# Reading the interface between a minibinder and an AIG2 family protein

The surface this binder covers on its target, an AIG2 family protein from Thioalkalivibrio, combines arginine-rich helices, exposed loops and a cluster of tyrosines near the target's N-terminal strand. The 78-residue minibinder meets it with its first helix, its fourth helix and a short C-terminal tail. All structures and effects on binding here come from computer predictions, not from measurements.

Target sequence: MSLLRYLAYGSNLHPERLRRRVPSAELQDRVCLPGWRLTFHKRGYDGSGKGHMVATGLETDQVWCAVYTFPARERGPLDEAERGYGITDLILPDGSRAFTYLALPERIDPAALPYNWYRDLIATGARFLEVPEDYVRGIEAHGCVPDPDPARAELNRRLLEDLGACRT

Starting binder sequence: MSKEEYQERLSKAENELARQILEAEKETGGKISKEEIRRIYDEAYEAHGVERDPEASERMIDRLSQDLKALYGLFPAP

This is the structural model for those sequences.
């Protein structure tokens, strides 16, 4: 069986979120990437800002990530879901290799804002991983907008509830 | 059709599928037949001009018929 190593930094931080798309995904570790910064600057096809991360080299910047493994044949559904992203291999602090999705340059929009449910999915996954509280609070403090599509908002509200998100 | 255009249409089809499944869930009390799920699926993707791989379509229809929570997997984000 060929296993891929995947580095997630957004809504796939929670393994139950990822398993809805990649059923065989197994969480292996959490990893801090120093010198990287999380943004919501990838413009999604729904008009909202989606996760992206940039290498800043600044000592005060960090992104907390999840490392997963899953069978290579389950890659296709994940790639299809990650529209507007390119695939990049990164060397992690322990020297191992994992791939991740980084925004294609033409999809980067610094004016983009996440929908509230998207931001909350990241915060919920970060809490699941027990990353530092300041990191989670930074995500929760980020500006967001309500999702104008009621069905999408309702489905993601249900997902957040299933993942044990704090109700607000 | 360009890759960008296809991805835009796919996103719209997924939103349409979600809307129609939730409406059917309300109308049926959560008991939507596999045949009705297939009808909704096919109509949503056809309405947006999206041709899907038949095996991927069947897998999604099967998953939805077993558990509507499969809808949680539609909306992208890394």
């Amino acid at each position: 069986m060929s296993l891929l190593r995947y580095l997630a930094y957004g809504s796939n931080l929670h393994p139950e979120r990822l398993r809805r798309r990649v059923p065989s995904a197994e969480l292996q570790d959490r990893v801090c990437l120093p010198g990287w910064r999380l943004t919501f600057h990838k413009r999604g096809y729904d008009g909202s800002g989606k996760g992206h991360m940039v290498a800043t080299g600044l000592e005060t910047d960090q992104v907390w990530c999840a490392v997963y493994t899953f069978p290579a044949r389950e890659r296709g559904p994940l790639d299809e879901a990650e529209r507007g992203y390119g695939i990049t291999d990164l060397i992690l602090p322990d020297g191992s290799r994992a791939f991740t999705y980084l925004a294609l340059p033409e999809r980067i929009d610094p004016a983009a804002l996440p929908y509230n449910w998207y931001r909350d999915l990241i915060a919920t996954g970060a809490r699941f991983l027990e990353v530092p509280e300041d990191y989670v609070r930074g995500i929760e403090a980020h500006g967001c907008v309500p999702d104008p599509d009621p069905a999408r908002a309702e489905l993601n509200r249900r997902l957040l509830e299933d993942l044990g998100a704090c109700r607000t | 059709m360009s890759k960008e255009e296809y991805q835009e249409r796919l996103s719209k089809a997924e939103n349409e599928l979600a809307r129609q499944i939730l409406e059917a869930e309300k109308e049926t009390g959560g008991k939507i037949s596999k045949e009705e799920i297939r009808r909704i699926y096919d109509e949503a993707y056809e309405a947006h001009g999206v041709e899907r791989d038949p095996e991927a379509s069947e897998r999604m229809i099967d998953r939805l018929s077993q558990d509507l929570k499969a809808l949680y997997g539609l909306f992208p984000a890394p």

Each design mutates the baseline, meaning the best binder up to that point.

## Design 1: E4->K and E14->D

Both glutamates lie in the binder's first helix. E4 hydrogen-bonds to and rests against target Y45 and forms a salt bridge with R107, while E14 pairs with target R83. Is this variant predicted to improve on the baseline?

No, it is a large step backward, and the model finds no reliable binding position. Lysine may be repelled by R107, and aspartate may be too short to reach R83, but their effects cannot be separated.

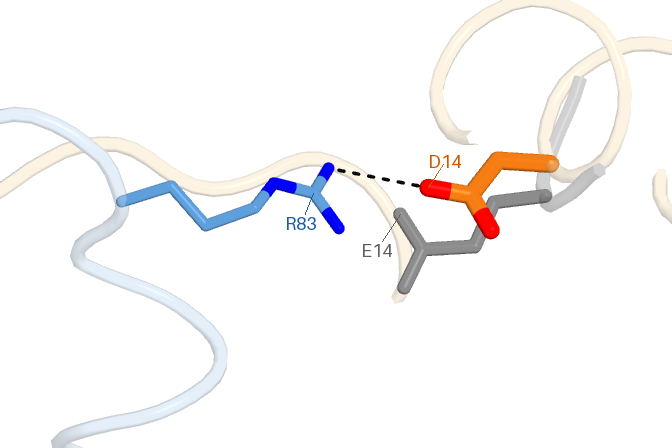
E14->D near target R83, with the old side chain in gray, the new one in orange and target residues in blue. Only one of the repeated predictions is pictured each time, with dashes for its possible hydrogen bonds; the text goes by what most predictions agree on, which may be fewer bonds.

## Design 2: P78->V

P78 ends the binder's tail, lying against target Y9 and Y85 and making backbone hydrogen bonds with G10 and S11. In what direction, if any, does valine move predicted binding?

Upward. V78 nestles among target Y9, G51, E82, Y85 and Y101, and its backbone hydrogen-bonds to Y6, Y9, G10 and E82. Binder A77 also gains bonds to target S11 and Y118. Removing the proline ring frees a backbone NH and lets the tail adjust, which probably helps a small hydrophobic group settle among the tyrosines. This design becomes the baseline.

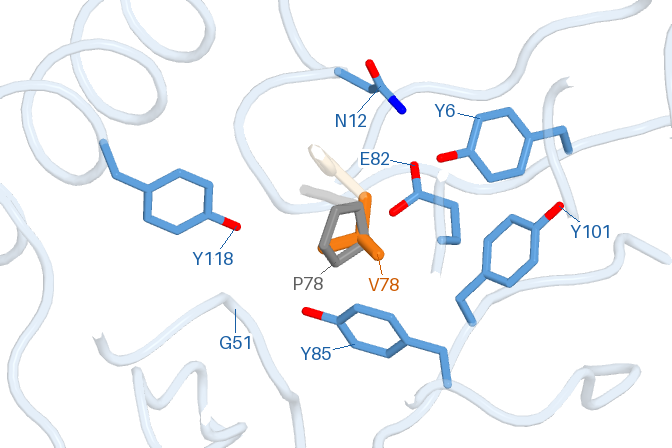
P78->V with target Y6, N12, G51, E82, Y85, Y101 and Y118.

## Design 3: F75->W

In the binder's tail, F75 leans on target R152 and L155 and bonds to R17 through its backbone. Is it fair to say that tryptophan outperforms the baseline in the prediction?

No, performance is on par. W75 keeps both packing partners, adds target N156 and shifts its backbone bond to R21, while binder E4 and L10 lose some contacts. The site seems to accept a larger ring without rewarding it, so F75 stays.

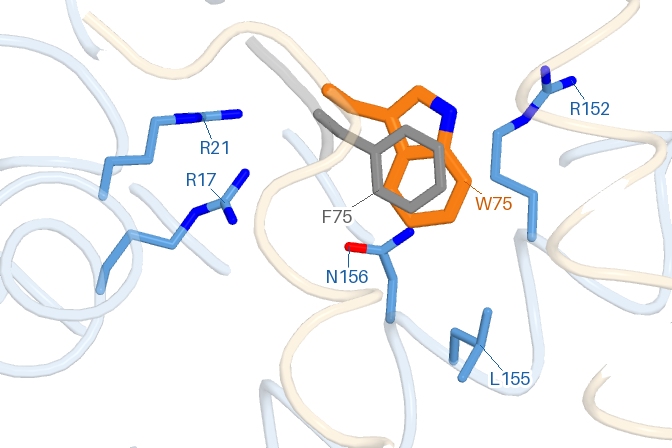
F75->W with target R17, R21, R152, L155 and N156.

## Design 4: E14->Y and V78->K

Binder E14 forms the salt bridge with target R83, and V78 sits in the tyrosine-lined pocket. Up, down or flat: where does predicted binding go?

Down, by a wide margin, with no dependable model of the complex. Tyrosine removes the charge facing R83, and lysine brings a long, charged side chain to a site that fits valine. Either could be responsible.

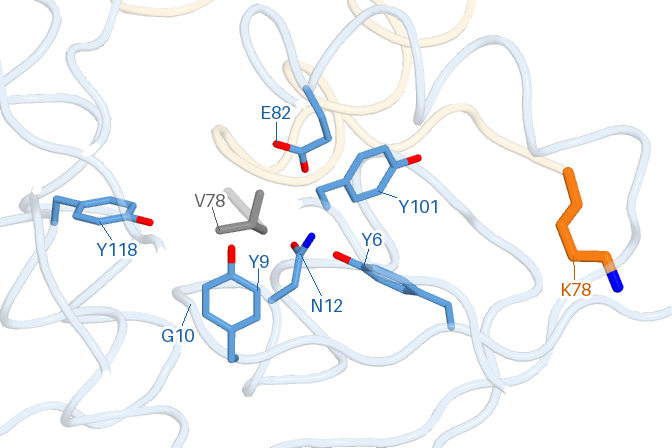
V78->K laid onto the earlier design's pose, with target Y6, Y9, G10, N12, E82, Y101 and Y118.

## Design 5: L22->Y

L22, in the binder's first helix, rests on target A151 and L155. Does the model rate tyrosine as an improvement?

No, it rates it far below the baseline. Y22 keeps both partners and also reaches target E154 and R158, while binder Y72 stops packing against D162. These contacts do not explain so large a drop, though the bulky ring may disturb how the helices fit together. The baseline keeps L22.

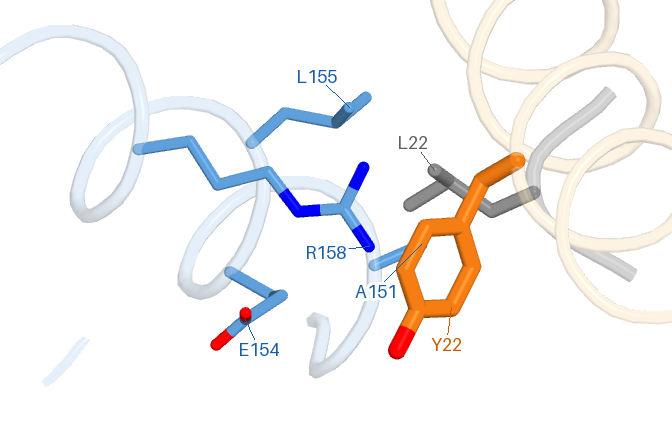
L22->Y with target A151, E154, L155 and R158.

## Design 6: Q7->L and E14->R

Binder Q7 lies against target Y45 and R83 and hydrogen-bonds to Y45. Two helical turns along, E14 pairs with R83. Which way, if any, does computed binding shift?

Sharply downward, and the binder can no longer be placed with confidence. Leucine cannot make glutamine's hydrogen bond, and arginine puts a positive charge opposite R83. Repulsion is a plausible cause, but neither mutation is tested alone.

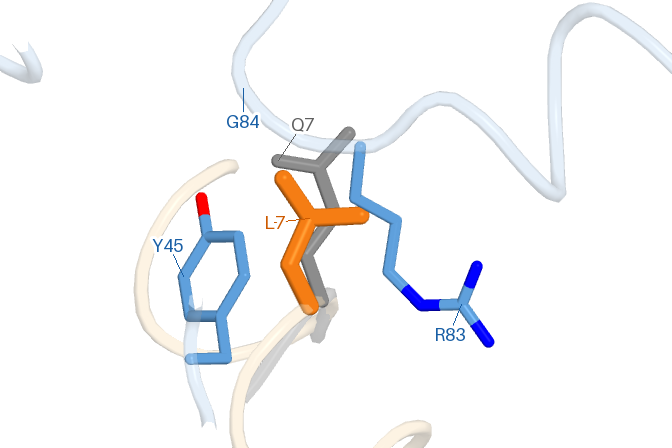
Q7->L laid onto the earlier design's pose, with target Y45, R83 and G84.

## Design 7: K69->S and Y72->L

In the binder's fourth helix, K69 forms a salt bridge with target D162. Y72 hydrogen-bonds to D162, lies against R20, R158, L159 and D162, and bonds to R17 through its backbone. Is the variant expected to outperform the baseline?

No, it underperforms badly. S69 only grazes target R20, and L72 keeps the backbone bond but packs against just L155 and L159. Losing both links to D162, along with the ring's broad contact, probably loosens this helix. Neither mutation is kept.

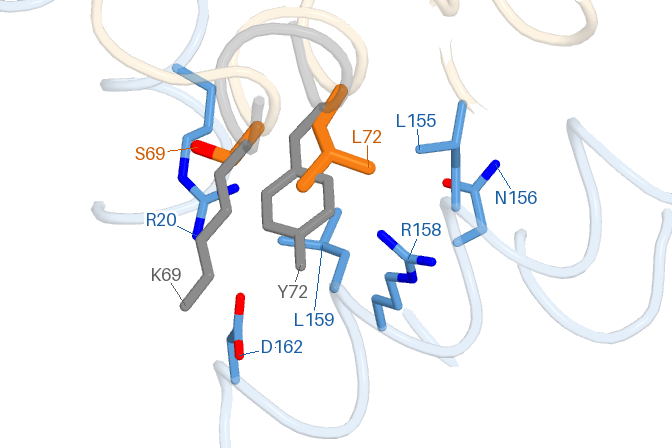
Y72->L and K69->S with target R20, L155, N156, R158, L159 and D162.

## Design 8: E4->V

Near the binder's N-terminus, E4 contacts target Y45 and pairs with R107. With valine there, is modelled binding up, down or flat?

Flat. V4 hardly reaches Y45, the salt bridge disappears, and binder F75 loses its backbone bond to target R17. E4's interactions apparently contribute little, perhaps because exposed ion pairs compete with water. With nothing gained, the baseline stands.

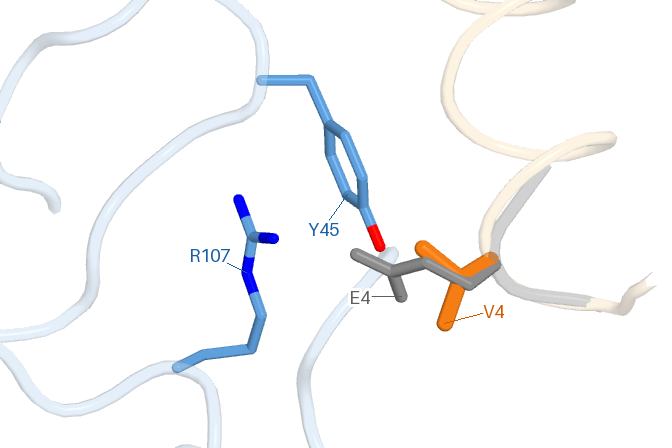
E4->V with target Y45 and R107.

## Design 9: E4->K and P76->R

Binder E4 engages target Y45 and R107. P76, in the tail, only brushes target S11, R17, A81, E82 and Y118. Do these mutations bring a predicted improvement?

No, they bring a major setback. K4 makes only glancing contact with Y45 and R107, and R76 with target R21. Binder L10, R19 and Y72 lose packing, although a few contacts appear elsewhere. Added positive charge may suit this arginine-rich surface poorly, or proline may be needed to shape the tail. The paired change cannot tell us which.

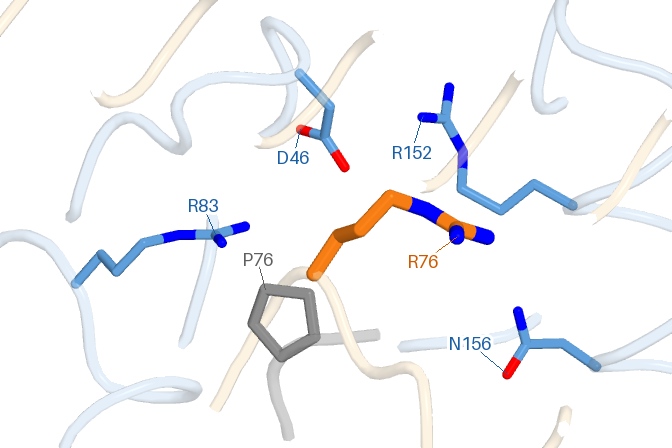
P76->R with the old binder laid onto the new pose, showing target D46, R83, R152 and N156.

## Design 10: E25->P

Late in the binder's first helix, E25 forms a salt bridge with target R158. In what direction, if any, does proline take predicted binding?

Steeply downward, and no convincing complex emerges. Proline removes the charge and also lacks the backbone NH that a helix needs for hydrogen bonding. The damage may therefore reflect a distorted helix as much as a lost salt bridge.

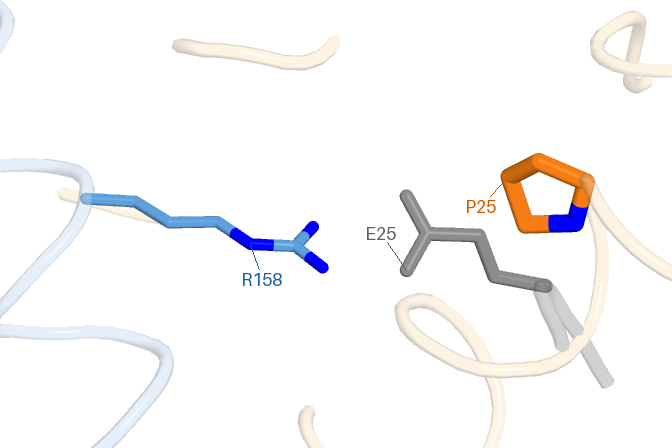
E25->P with target R158.

## Design 11: Q7->Y and S11->Q

These positions are one turn apart in the binder's first helix. Q7 lies against target Y45 and R83 and hydrogen-bonds to Y45, while binder S11 scarcely reaches either. Would you say the variant beats the baseline in the model?

Yes, it does. Y7 gives up the hydrogen bond but still packs against both residues. Q11 contacts target Y45 and D46 and hydrogen-bonds to R83. An aromatic ring and a longer polar side chain probably fill this space better, though the credit belongs to the pair. Both join V78 in the new baseline.

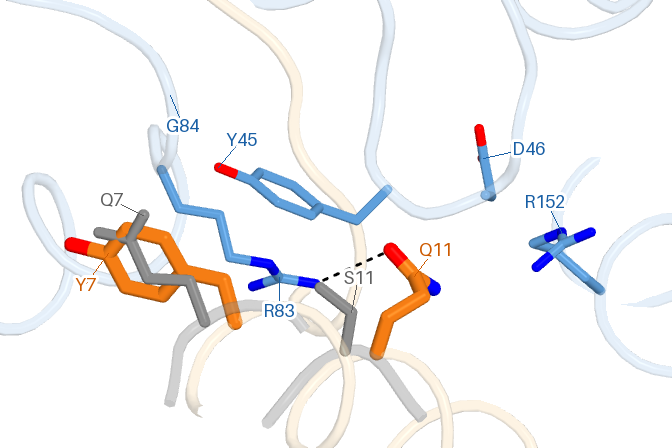
Q7->Y and S11->Q with target Y45, D46, R83, G84 and R152.

## Design 12: R19->M and Y72->L

R19, in the binder's first helix, now makes only marginal contact with target A151. Y72 spans target R20, R158, L159 and D162 and hydrogen-bonds to D162. Is expected binding up, down or flat?

Down, and heavily. M19 remains peripheral, while L72 contacts target L155, N156 and L159 but loses D162. Binder A77 also loses its bonds to target S11 and Y118. Y72->L has now accompanied two large drops with different partner mutations, which suggests that the tyrosine matters without proving it.

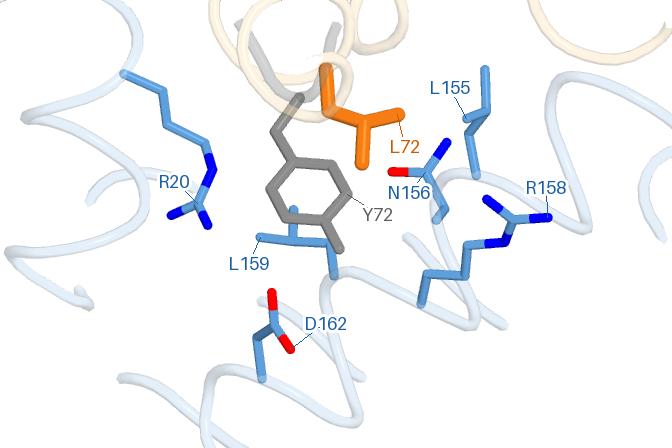
Y72->L with target R20, L155, N156, R158, L159 and D162.

## Design 13: Q11->R

Binder Q11 rests against target Y45 and D46 and hydrogen-bonds to R83. Is arginine predicted to do better than the baseline?

No, it does far worse. R11 still packs against Y45 and D46 and bonds to the backbone of Y45, but it loses the bond to R83 and brings its charge close to target R152. Binder V78 also loses its bond to target Y6. Repulsion probably outweighs any attraction to D46, so the neutral glutamine stays.

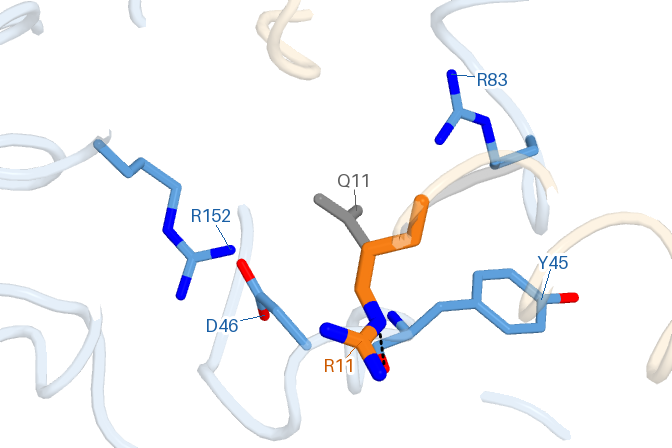
Q11->R with target Y45, D46, R83 and R152.

## Design 14: A77->G

A77, in the binder's tail, hydrogen-bonds through its backbone to target S11, E82 and Y118. Which way, if any, does glycine move computed binding?

It stays put. G77 makes the same bonds, which need no side chain, so alanine's methyl group appears to add little. The baseline retains A77.

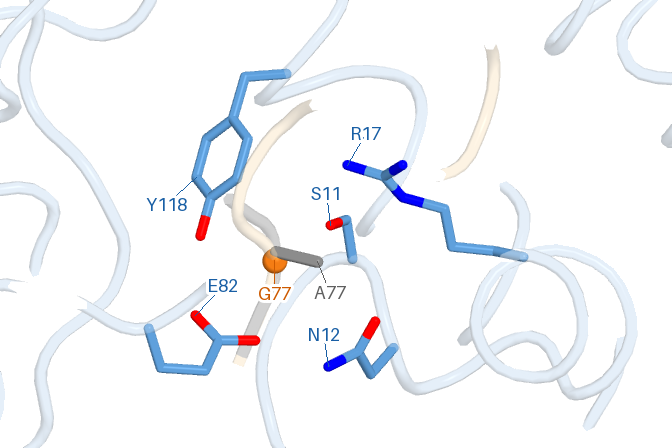
A77->G with target S11, N12, R17, E82 and Y118.

## Design 15: F75->W and A77->G

Binder F75 now leans on target R152, with backbone bonds to R17 and R21. A77 bonds to target S11, E82 and Y118. Is it accurate to say that this pair is predicted to outperform the baseline?

No, the two are about level. W75 keeps the contacts of F75 and adds target L155, while G77 drifts to the fringe of its partners and binder Y72 stops packing against D162. Gains and losses may offset each other, and neither mutation is adopted.

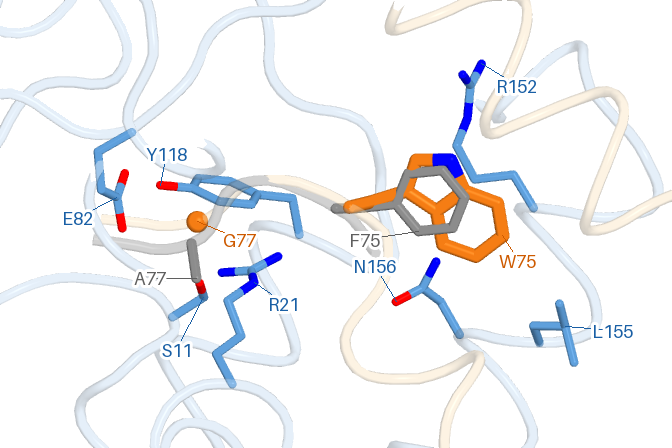
A77->G and F75->W with target S11, R21, E82, Y118, R152, L155 and N156.

## Design 16: E4->D and A77->G

Binder E4 contacts target Y45 and R107, and A77 holds target S11, E82 and Y118 through its backbone. Up, down or flat: how does predicted binding respond?

Flat. D4 preserves the hydrogen bond, packing and salt bridge despite its shorter reach, and G77 keeps the backbone bonds. Both positions seem to tolerate these smaller residues, and the baseline is unchanged.

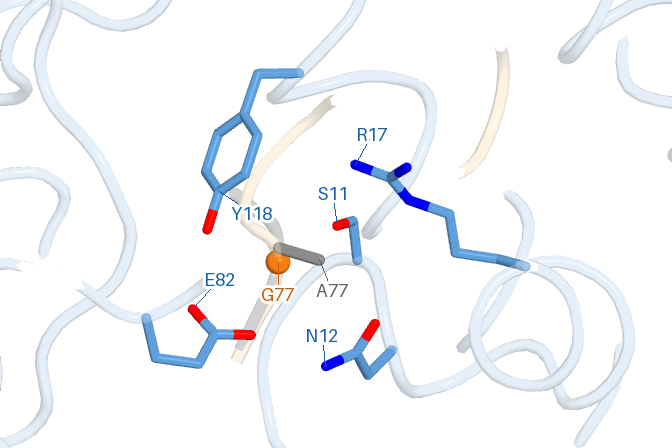
A77->G with target S11, N12, R17, E82 and Y118.

## What this target wants from a binder

The best binder is design 11, which carries Q7->Y, S11->Q and P78->V. It has a confidently modelled interface and is predicted to bind far better than the starting design.

Final binder sequence: MSKEEYYERLQKAENELARQILEAEKETGGKISKEEIRRIYDEAYEAHGVERDPEASERMIDRLSQDLKALYGLFPAV

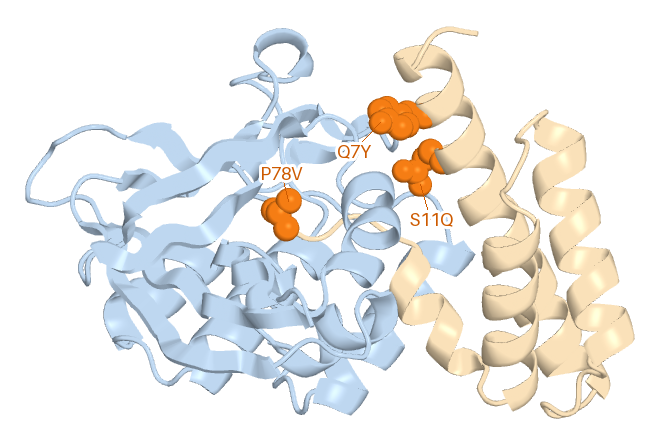
The whole final complex, with the target in pale blue, the binder in pale orange and the side chains that differ from the start as orange spheres.

In the binder's tail, the predictions favor a small hydrophobic residue at position 78, with a backbone free to hydrogen-bond in the pocket around target Y6, Y9, Y85 and Y101. Position 77 works through its backbone and accepts alanine or glycine, while position 75 accepts phenylalanine or tryptophan.

Along the first helix, they favor aromatic Y7 together with neutral, polar Q11 against target Y45 and R83. They also support keeping E14 opposite R83, although it is only ever changed alongside another residue. Leucine suits position 22 beside target A151 and L155, and position 4 tolerates glutamate, aspartate or valine. In the fourth helix, the favored designs retain K69 and Y72 against target D162, again on evidence from paired mutations.

The predictions argue most directly against arginine at binder position 11, tyrosine at 22 and proline at 25. More broadly, every design that introduces lysine or arginine is predicted to bind far worse, which suggests caution about adding positive charge against this arginine-rich surface.